Antibody side chains at the surface of a DUF1508 protein

A tryptophan, the only one in its chain, marks the binding site on the target, a DUF1508 domain-containing protein from Bacteroidota. Two aspartates and a leucine follow it in a loop, placing charged and nonpolar surfaces side by side. The binder is an antibody Fv. All structures and binding effects described here are computed, not measured.

Target sequence: MKKPTYTIIEHEDGFNLRLLNENDELILGSTNYTTFKECEKFLATLKVHMCFQTNFCRTKNAKGKFGFEIRTCWDDLIAISNQYETRNEREEAMLEAFDSNKKAVFIYGKHPIQKPISLMHCA

Starting design: VH: QVQLQESGPGLVKPSETLSLTCTVSGYSIDSNSWWGWIRQPPGKGLEWIGSIYYLGKTNYNPSLKTRVTISVDTSKNQFSLKLSSVTAADTAVYYCARVKVHDFHFLGLYIEYFDIWGQGTMVTVSS VL: QSALTQPPSASGSPGQSVTISCTGTSSDDLGDGYVSWYQQHPGKAPKLMIYEDYRRPSGVPDRFSGSKSGNTASLTVSGLQAEDEADYYCSSVDSSRNIVFGGGTKLTVL

Co-folded model of the target and the binder:
Amino acid sequence: MKKPTYTIIEHEDGFNLRLLNENDELILGSTNYTTFKECEKFLATLKVHMCFQTNFCRTKNAKGKFGFEIRTCWDDLIAISNQYETRNEREEAMLEAFDSNKKAVFIYGKHPIQKPISLMHCA
Amino acid sequence: QVQLQESGPGLVKPSETLSLTCTVSGYSIDSNSWWGWIRQPPGKGLEWIGSIYYLGKTNYNPSLKTRVTISVDTSKNQFSLKLSSVTAADTAVYYCARVKVHDFHFLGLYIEYFDIWGQGTMVTVSS
Amino acid sequence: QSALTQPPSASGSPGQSVTISCTGTSSDDLGDGYVSWYQQHPGKAPKLMIYEDYRRPSGVPDRFSGSKSGNTASLTVSGLQAEDEADYYCSSVDSSRNIVFGGGTKLTVL
């Protein structure tokens, strides 16, 4: 049975952390970090904050798409979600993120290429 | 207390190079940070010139890109602006600022804003 | 030429509320982006008043509030005071990672 995954993706400008669901679809991602080690330390911080539903902040963009952010109690932005077409889809994604955080395993390196990312074209 | 201070010549001749330095105190530039230059012609609005990452990556306003060089010297805790081939249109107050950056480019999103500003320095291009 | 449109002026009497708008020039200009607001008194540097659409830095009074709906961001100044007379600029980042400012709004306290 496939589990949700945390993975770190390298870019030219650094690294960010992504949480993928059981279908390898993006749930949320972190901001960019200069080094792999900083990004790796961030995983522990993110997992702790995502234990509290009060750290999930709902958003709606100018295109009418729905999303959410993960913020600290000091309102520091630490992660943002994918974007969803309906309010209900966003609410389901928030629950999925909360549950996935509990189950997720860390996979070092690139995320799997096996599946279409159906929500990627909405971002 | 983080403070930024612009310094450089207040008068520059047309066709020459405008050169400014921003000195940062109360914060070490050699950490994950972005720094910016903004200008404001007399009686007009704000214009972003460019930004620099502490490791040297730059982002420049496309309208100025061919004339702008921004650099950082972490050993002196300074960053600088050079604007070449100036004209009277480059007469403005020049500000340096700290840029807060969240880079979510994998979602096509950048969040950037200026949380701390220098006091500004007037540069006049006199013909 | 600003990608963000602000009214050139706004006014209110002491104690009233004033709202300053900031609208993208196309439907995508503020779309996924976040807005910041700056206050500038004559002869002074700009000061960050609002970041990430509605957040206030420490030291900014809570009578300053930000919001965004559709392609329009708004800065609301409640309980208007004489010291609020200043120029106000909105700012955002476009899809090419360029930082853009609105043209500015001169707020007059009557």
């Amino acid at each position: 049975m496939k589990k949700p995954t945390y993975t770190i993706i390298e870019h030219e400008d650094g690294f960010n952390l992504r949480l993928l669901n059981e279908n390898d679809e993006l749930i949320l991602g972190s901001t960019n970090y200069t080094t792999f080690k900083e990004c790796e330390k961030f995983l522990a911080t993110l997992k702790v904050h995502m234990c509290f539903q009060t750290n999930f902040c709902r958003t709606k963009n100018a295109k009418g798409k729905f999303g959410f952010e993960i913020r600290t109690c000091w309102d520091d932005l630490i992660a943002i979600s994918n974007q969803y077409e309906t309010r209900n889809e966003r609410e389901e994604a928030m629950l999925e993120a909360f549950d996935s955080n509990k189950k997720a395993v860390f996979i070092y390196g690139k995320h799997p290429i096996q599946k279409p990312i159906s929500l990627m074209h909405c971002a | 207390q983080v403070q930024l201070q612009e310094s450089g010549p207040g008068l520059v001749k047309p066709s020459e190079t405008l050169s400014l330095t921003c000195t940062v105190s109360g914060y070490s530039i050699d950490s994950n940070s972005w720094w910016g230059w903004i200008r404001q012609p007399p009686g007009k609005g704000l214009e972003w010139i460019g930004s620099i990452y502490y490791l040297g990556k730059t982002n420049y306003n496309p309208s100025l890109k061919t004339r702008v060089t921004i650099s950082v010297d972490t050993s002196k805790n300074q960053f600088s602006l050079k604007l070449s081939s100036v004209t009277a249109a480059d007469t403005a107050v020049y500000y340096c600022a700290r840029v807060k950056v969240h880079d979510f480019h994998f979602l096509g999103l950048y969040i950037e804003y200026f949380d701390i500003w220098g006091q500004g320095t007037m540069v006049t291009v006199s013909s | 030429q600003s990608a963000l449109t602000q009214p050139p002026s706004a006014s209110g009497s002491p104690g009233q509320s004033v709202t300053i708008s900031c609208t993208g020039t196309s439907s995508d200009d503020l779309g996924d982006g976040y807005v910041s607001w700056y206050q500038q008194h004559p002869g002074k540097a700009p000061k960050l008043m609002i970041y990430e659409d509605y957040r206030r830095p420490s030291g900014v009074p809570d009578r300053f509030s930000g919001s965004k709906s559709g392609n329009t961001a708004s800065l609301t100044v409640s309980g208007l005071q004489a010291e609020d007379e200043a120029d106000y600029y909105c700012s955002s980042v476009d899809s090419s990672r360029n930082i853009v400012f609105g043209g500015g709004t001169k707020l007059t306290v009557l």

Binder residues are marked HC (heavy chain) or LC (light chain) and numbered sequentially along each chain; unmarked residues belong to the target. Each candidate adds one mutation to the running best, initially the starting design.

LC Tyr34→Trp, in CDR-L1, is predicted to make the binder less potent at binding the target. The tyrosine lies against Glu69 and hydrogen-bonds to it, whereas the mutant cannot be placed reliably. Loss of the hydroxyl, a good partner for a carboxylate, or the added bulk may be responsible.

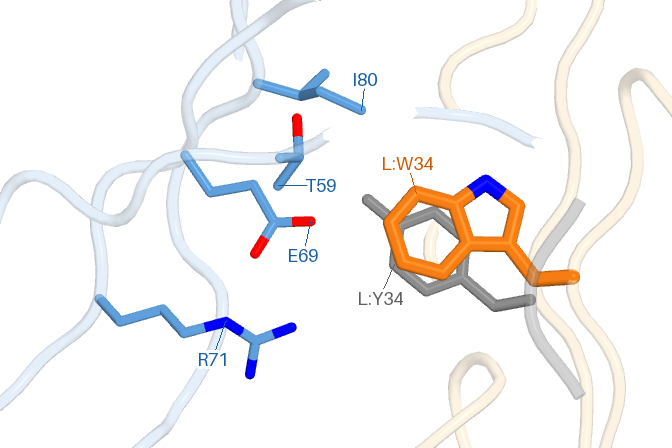
LC Tyr34→Trp, with the old side chain gray, the new one orange, and target Thr59, Glu69, Arg71 and Ile80 blue. Dashes in these pictures mark polar contacts in a single prediction; the discussion ignores those that don't recur across predictions.

HC Phe106→Tyr, in CDR-H3, is expected to leave affinity about the same. Phenylalanine rests on Arg18, Leu26 and Gly29. Tyrosine exchanges Leu26 for Asn16 and hydrogen-bonds to the backbone of Gly29 and Ser30, perhaps only repaying the cost of removing water from its hydroxyl. The mutation is not kept.

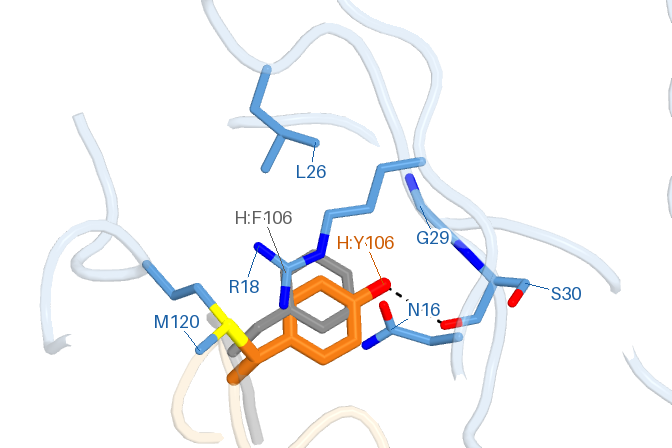
HC Phe106→Tyr with target Asn16, Arg18, Leu26, Gly29 and Ser30.

In the model, HC Phe106→Asn renders the binder less sticky toward the target. No dependable pose emerges, and a small amide probably cannot cover the surface that an aromatic ring spans across Arg18 and Gly29.

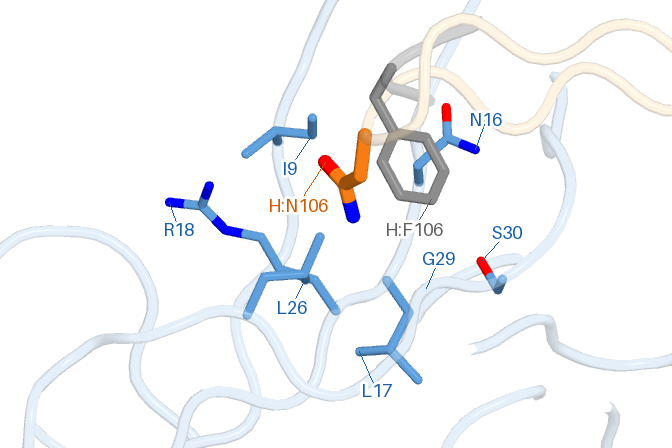
HC Phe106→Asn with target Asn16, Arg18, Leu26 and Gly29.

HC Phe104→His, also in CDR-H3, gives a candidate predicted to bind less potently than the running best. Phenylalanine nestles among Ser30, Thr31, Leu77, Ala79 and Ile80. Histidine's placement is uncertain, but its smaller, polar ring plausibly suits this largely nonpolar patch less well.

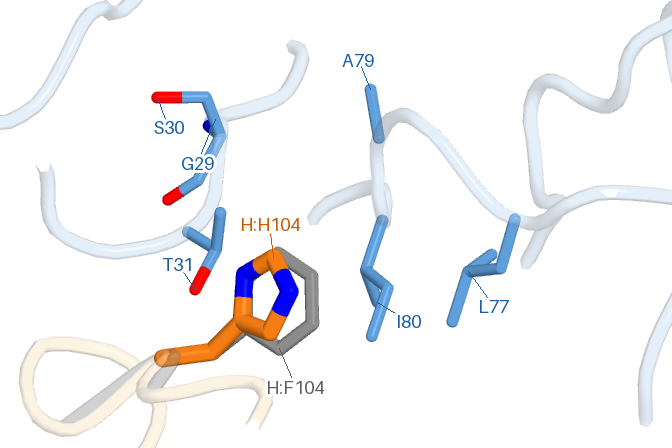
HC Phe104→His with target Ser30, Thr31, Leu77, Ala79 and Ile80.

LC Asp28→Trp, in CDR-L1, is expected to lower affinity. The aspartate only grazes Lys63, and the mutant has no trustworthy pose. A weak charge attraction may be lost, but the contacts explain little.

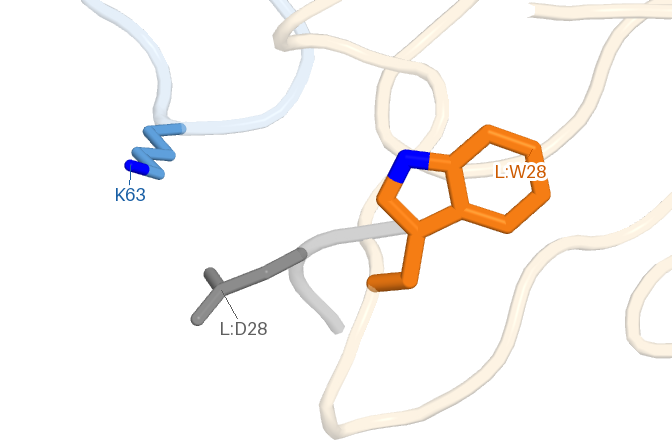
LC Asp28→Trp, laid onto the earlier design's pose, with target Lys63.

HC Phe104→Leu makes the modelled binder far less sticky. Its new contacts are unresolved, but since leucine is also nonpolar, the patch around Leu77 and Ile80 appears to need a broad, flat ring as well as hydrophobicity.

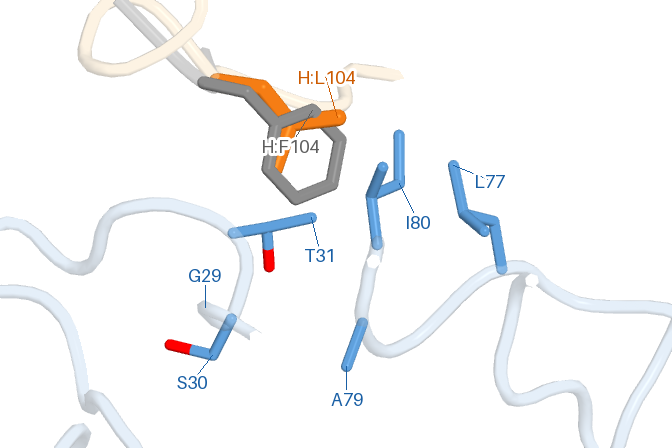
HC Phe104→Leu with target Leu77, Ala79 and Ile80.

LC Gly31→Ala, in CDR-L1, is predicted to reduce binding potency. The glycine forms a backbone-to-backbone hydrogen bond with Ala62, while the alanine candidate lacks a reliable pose. Glycine allows backbone angles that other residues resist, so even a methyl group may disturb this loop.

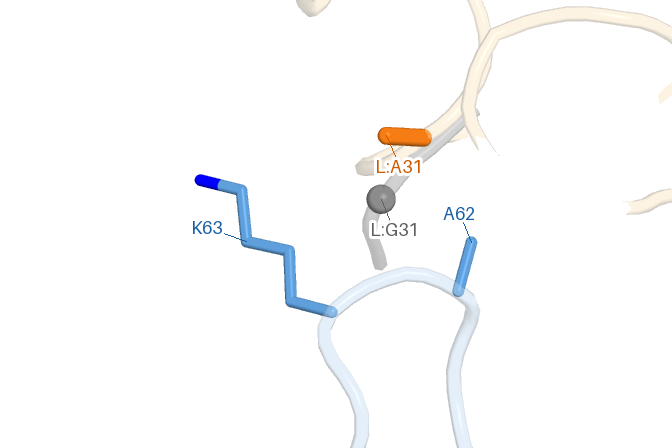
LC Gly31→Ala with target Ala62 and Lys63.

HC Phe104→Trp is expected to lower affinity sharply. The larger ring cannot be positioned with confidence. Aromatic character alone seems insufficient, possibly because the space between Thr31 and Ile80 is too tight for an indole.

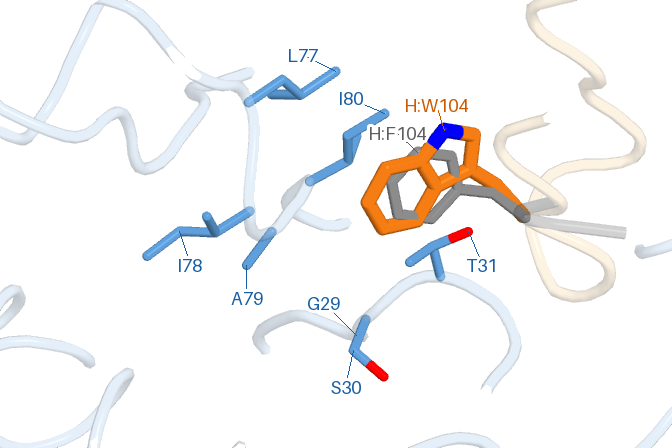
HC Phe104→Trp with target Thr31, Leu77, Ile78 and Ile80.

LC Gly31→Asp leaves the binder less sticky in the prediction. A carboxylate might in principle pair with nearby Lys63, but no convincing pose supports this. As with alanine, the simplest inference is that the backbone meeting Ala62 prefers glycine.

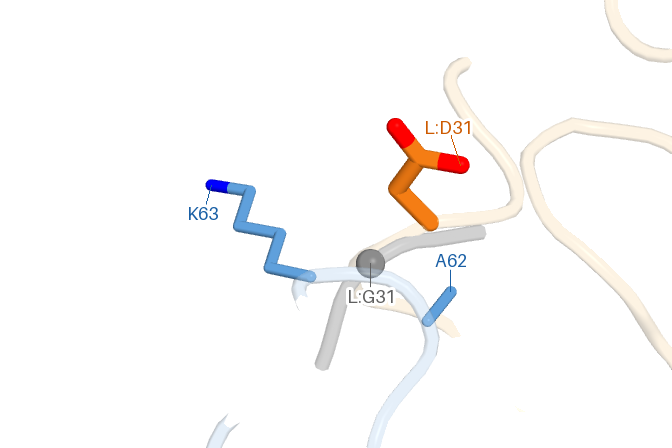
LC Gly31→Asp with target Ala62 and Lys63.

HC Phe104→Met is predicted to make the binder far less potent at binding. The resulting geometry is uncertain. Methionine is nonpolar but flexible, and probably cannot reproduce the rigid face that phenylalanine presents to Leu77, Ala79 and Ile80.

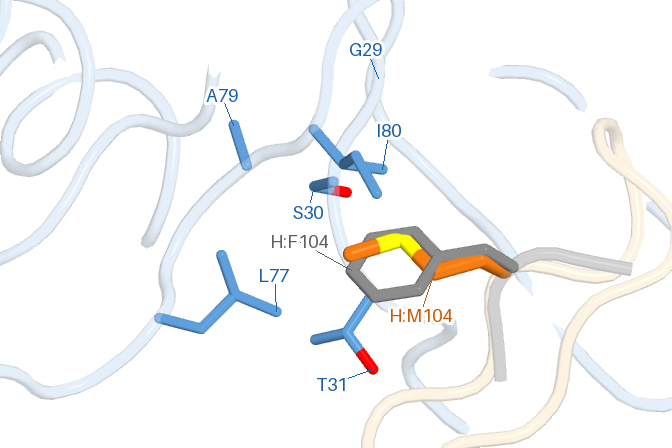
HC Phe104→Met with target Leu77, Ala79 and Ile80.

HC Tyr54→Arg, in CDR-H2, is expected to leave affinity essentially intact. Either side chain merely brushes Thr34, which may explain the tolerance of such different chemistry. Elsewhere LC Glu52 gains contact with Leu77, but the running best remains the starting design.

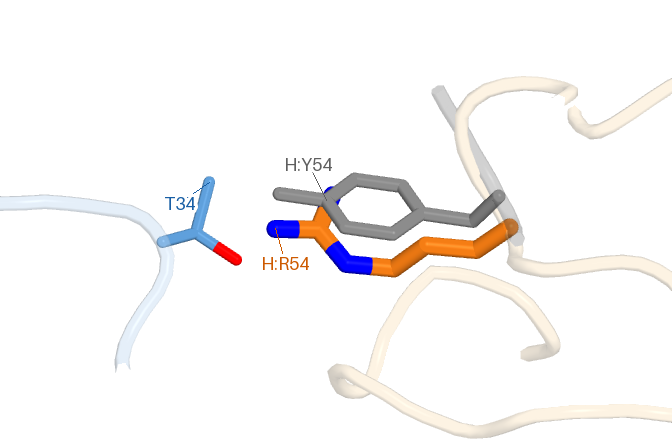
HC Tyr54→Arg with target Thr34.

HC Phe104→Glu renders the binder far less sticky by computation. No reliable pose is found, and burying a carboxylate against Leu77 and Ile80 would presumably strip away its water without supplying a countercharge.

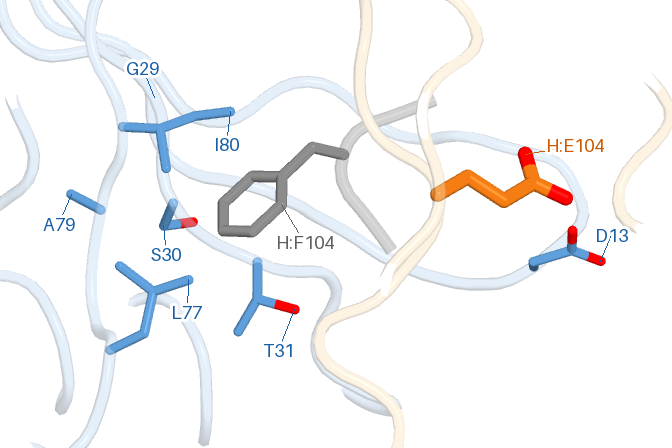
HC Phe104→Glu, laid onto the earlier design's pose, with target Leu77, Ala79 and Ile80.

HC His105→Pro, in CDR-H3, is predicted to make binding more potent, and this candidate becomes the running best. Proline retains the histidine's contact with His11 and adds Asn16. Elsewhere HC Tyr53 settles against Thr34, HC Phe106 reaches Ile80 and LC Arg97 forms a salt bridge with Asp13, while LC Asp32 loses its hydrogen bond to Asn61. Proline restricts the backbone and may hold the flanking aromatic rings in a favorable arrangement.

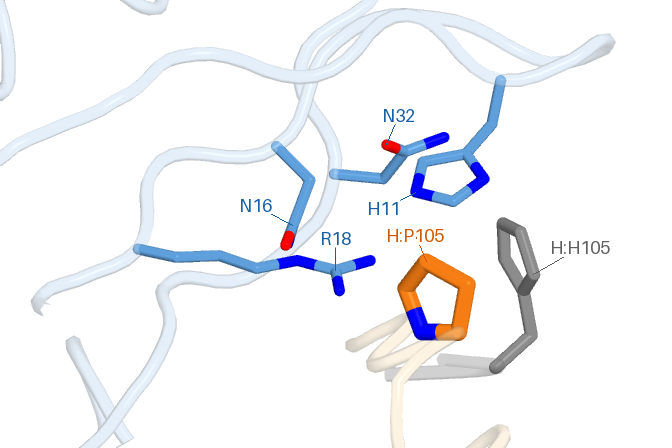
HC His105→Pro with target His11, Asn16, Arg18 and Asn32.

On this background, HC Phe104→Gln is expected to lower affinity greatly. The phenylalanine here lies against Ser30, Thr31, Leu77 and Ile80, whereas glutamine finds no well-defined position. Because glutamine is neutral, charge is unlikely to be the whole explanation for glutamate's result; both lack the nonpolar ring.

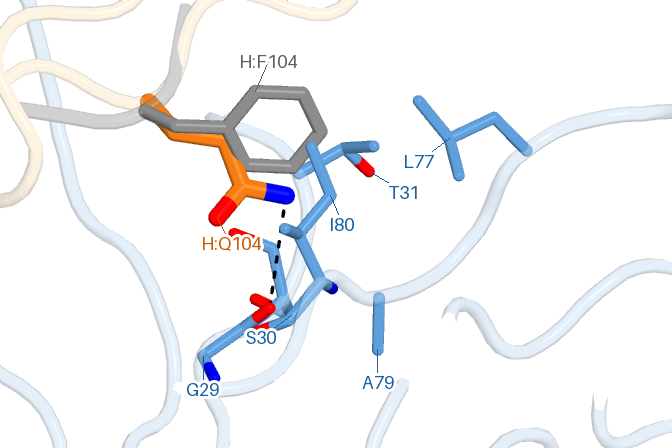
HC Phe104→Gln with target Ser30, Thr31, Leu77 and Ile80.

HC Phe106→Trp makes the modelled binder stickier and is carried forward. Tryptophan keeps Asn16, Arg18 and Gly29, releases Leu26 and Ile80, and reaches Leu119. HC Pro105 now touches Asn32. HC Asp103 gives up its packing against Asn32 and its backbone hydrogen bond to Thr31, but also escapes the like charge of Asp13. The gain may reflect broader aromatic coverage, reduced repulsion, or both.

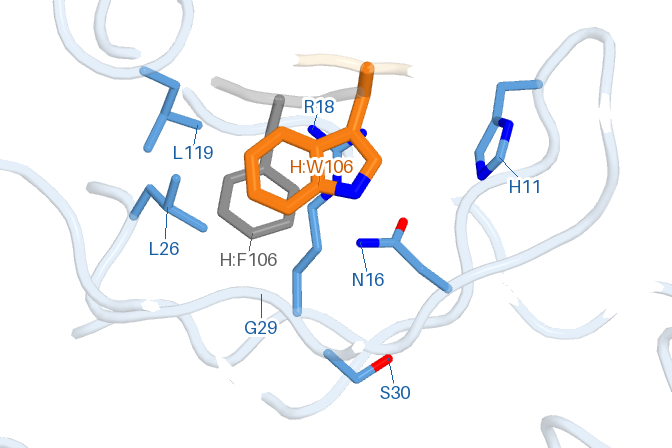
HC Phe106→Trp with target Asn16, Arg18, Leu26, Gly29 and Leu119.

HC His102→Pro, in CDR-H3, is predicted to increase binding potency and joins the running best. The histidine at this stage hydrogen-bonds to the backbone of Leu77. Proline instead presses against that leucine, which LC Glu52 now also touches. Nonpolar contact and a stiffer loop plausibly outweigh the lost bond.

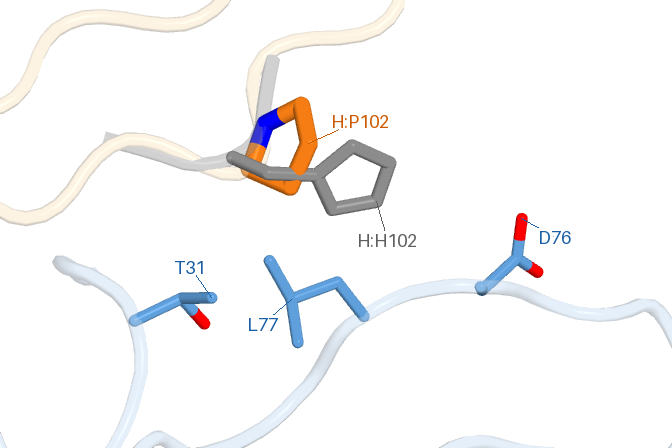
HC His102→Pro with target Thr31, Asp76 and Leu77.

HC Leu109→Val, further along CDR-H3, is expected to lower affinity and is not kept. Leucine only skims Ile80, and valine makes no lasting target contact. HC Trp106 loses Gly29 and its hydrogen bond to the Ser30 backbone, touching Asn32 instead. HC Asn32 gains contact with Glu38 and LC Tyr51 bonds to the Asp75 backbone, apparently without compensating. The leucine may therefore act indirectly, by supporting the loop's shape.

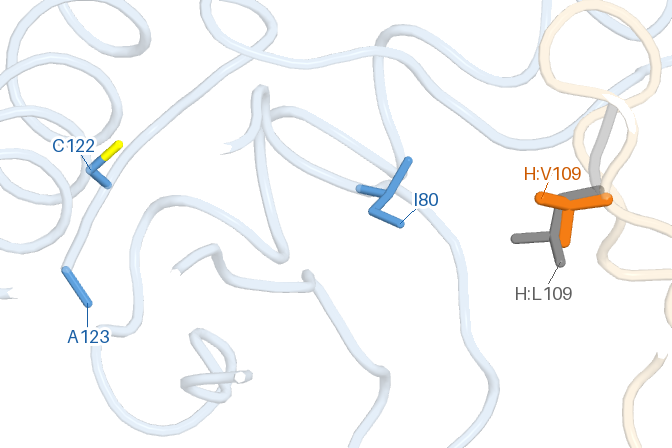
HC Leu109→Val with target Ile80, Cys122 and Ala123.

The best design overall combines HC His102→Pro, HC His105→Pro and HC Phe106→Trp. It is predicted to bind far better than the starting design, and its interface is modelled with confidence.

Final design: VH: QVQLQESGPGLVKPSETLSLTCTVSGYSIDSNSWWGWIRQPPGKGLEWIGSIYYLGKTNYNPSLKTRVTISVDTSKNQFSLKLSSVTAADTAVYYCARVKVPDFPWLGLYIEYFDIWGQGTMVTVSS VL: QSALTQPPSASGSPGQSVTISCTGTSSDDLGDGYVSWYQQHPGKAPKLMIYEDYRRPSGVPDRFSGSKSGNTASLTVSGLQAEDEADYYCSSVDSSRNIVFGGGTKLTVL

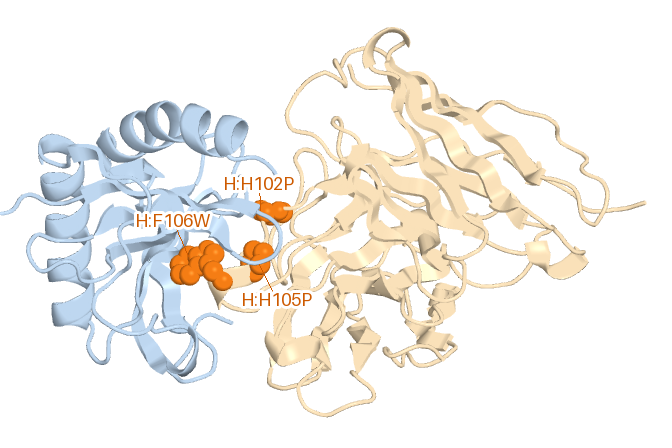
The final complex, with the target pale blue, the binder pale orange and the side chains that differ from the start as orange spheres.

Against this target, the predictions favor a CDR-H3 with two aromatic anchors. HC Phe104 fits the patch formed by Ser30, Thr31, Leu77, Ala79 and Ile80 better than any replacement tried. HC position 106 accepts phenylalanine or tyrosine but does best with tryptophan, which in the final model covers His11, Asn16, Arg18 and Gly29 and hydrogen-bonds to the Ser30 backbone. Prolines are favored at HC positions 102 and 105, against Leu77 and Asn32, while HC Asp103 pairs its backbone with that of Asn32.

Around this core, the modelled rim is largely polar. HC Lys100 pairs with Asp76, LC Glu52 with Arg71, LC Arg55 with Glu69 and Asp75, and LC Arg97 with Asp13, although no candidate tests these salt bridges directly. The predictions disfavor replacing HC Phe104, putting a small polar residue at HC position 106, or shortening HC Leu109 to valine. In CDR-L1, they favor keeping LC Gly31 and avoiding tryptophan at LC positions 28 and 34.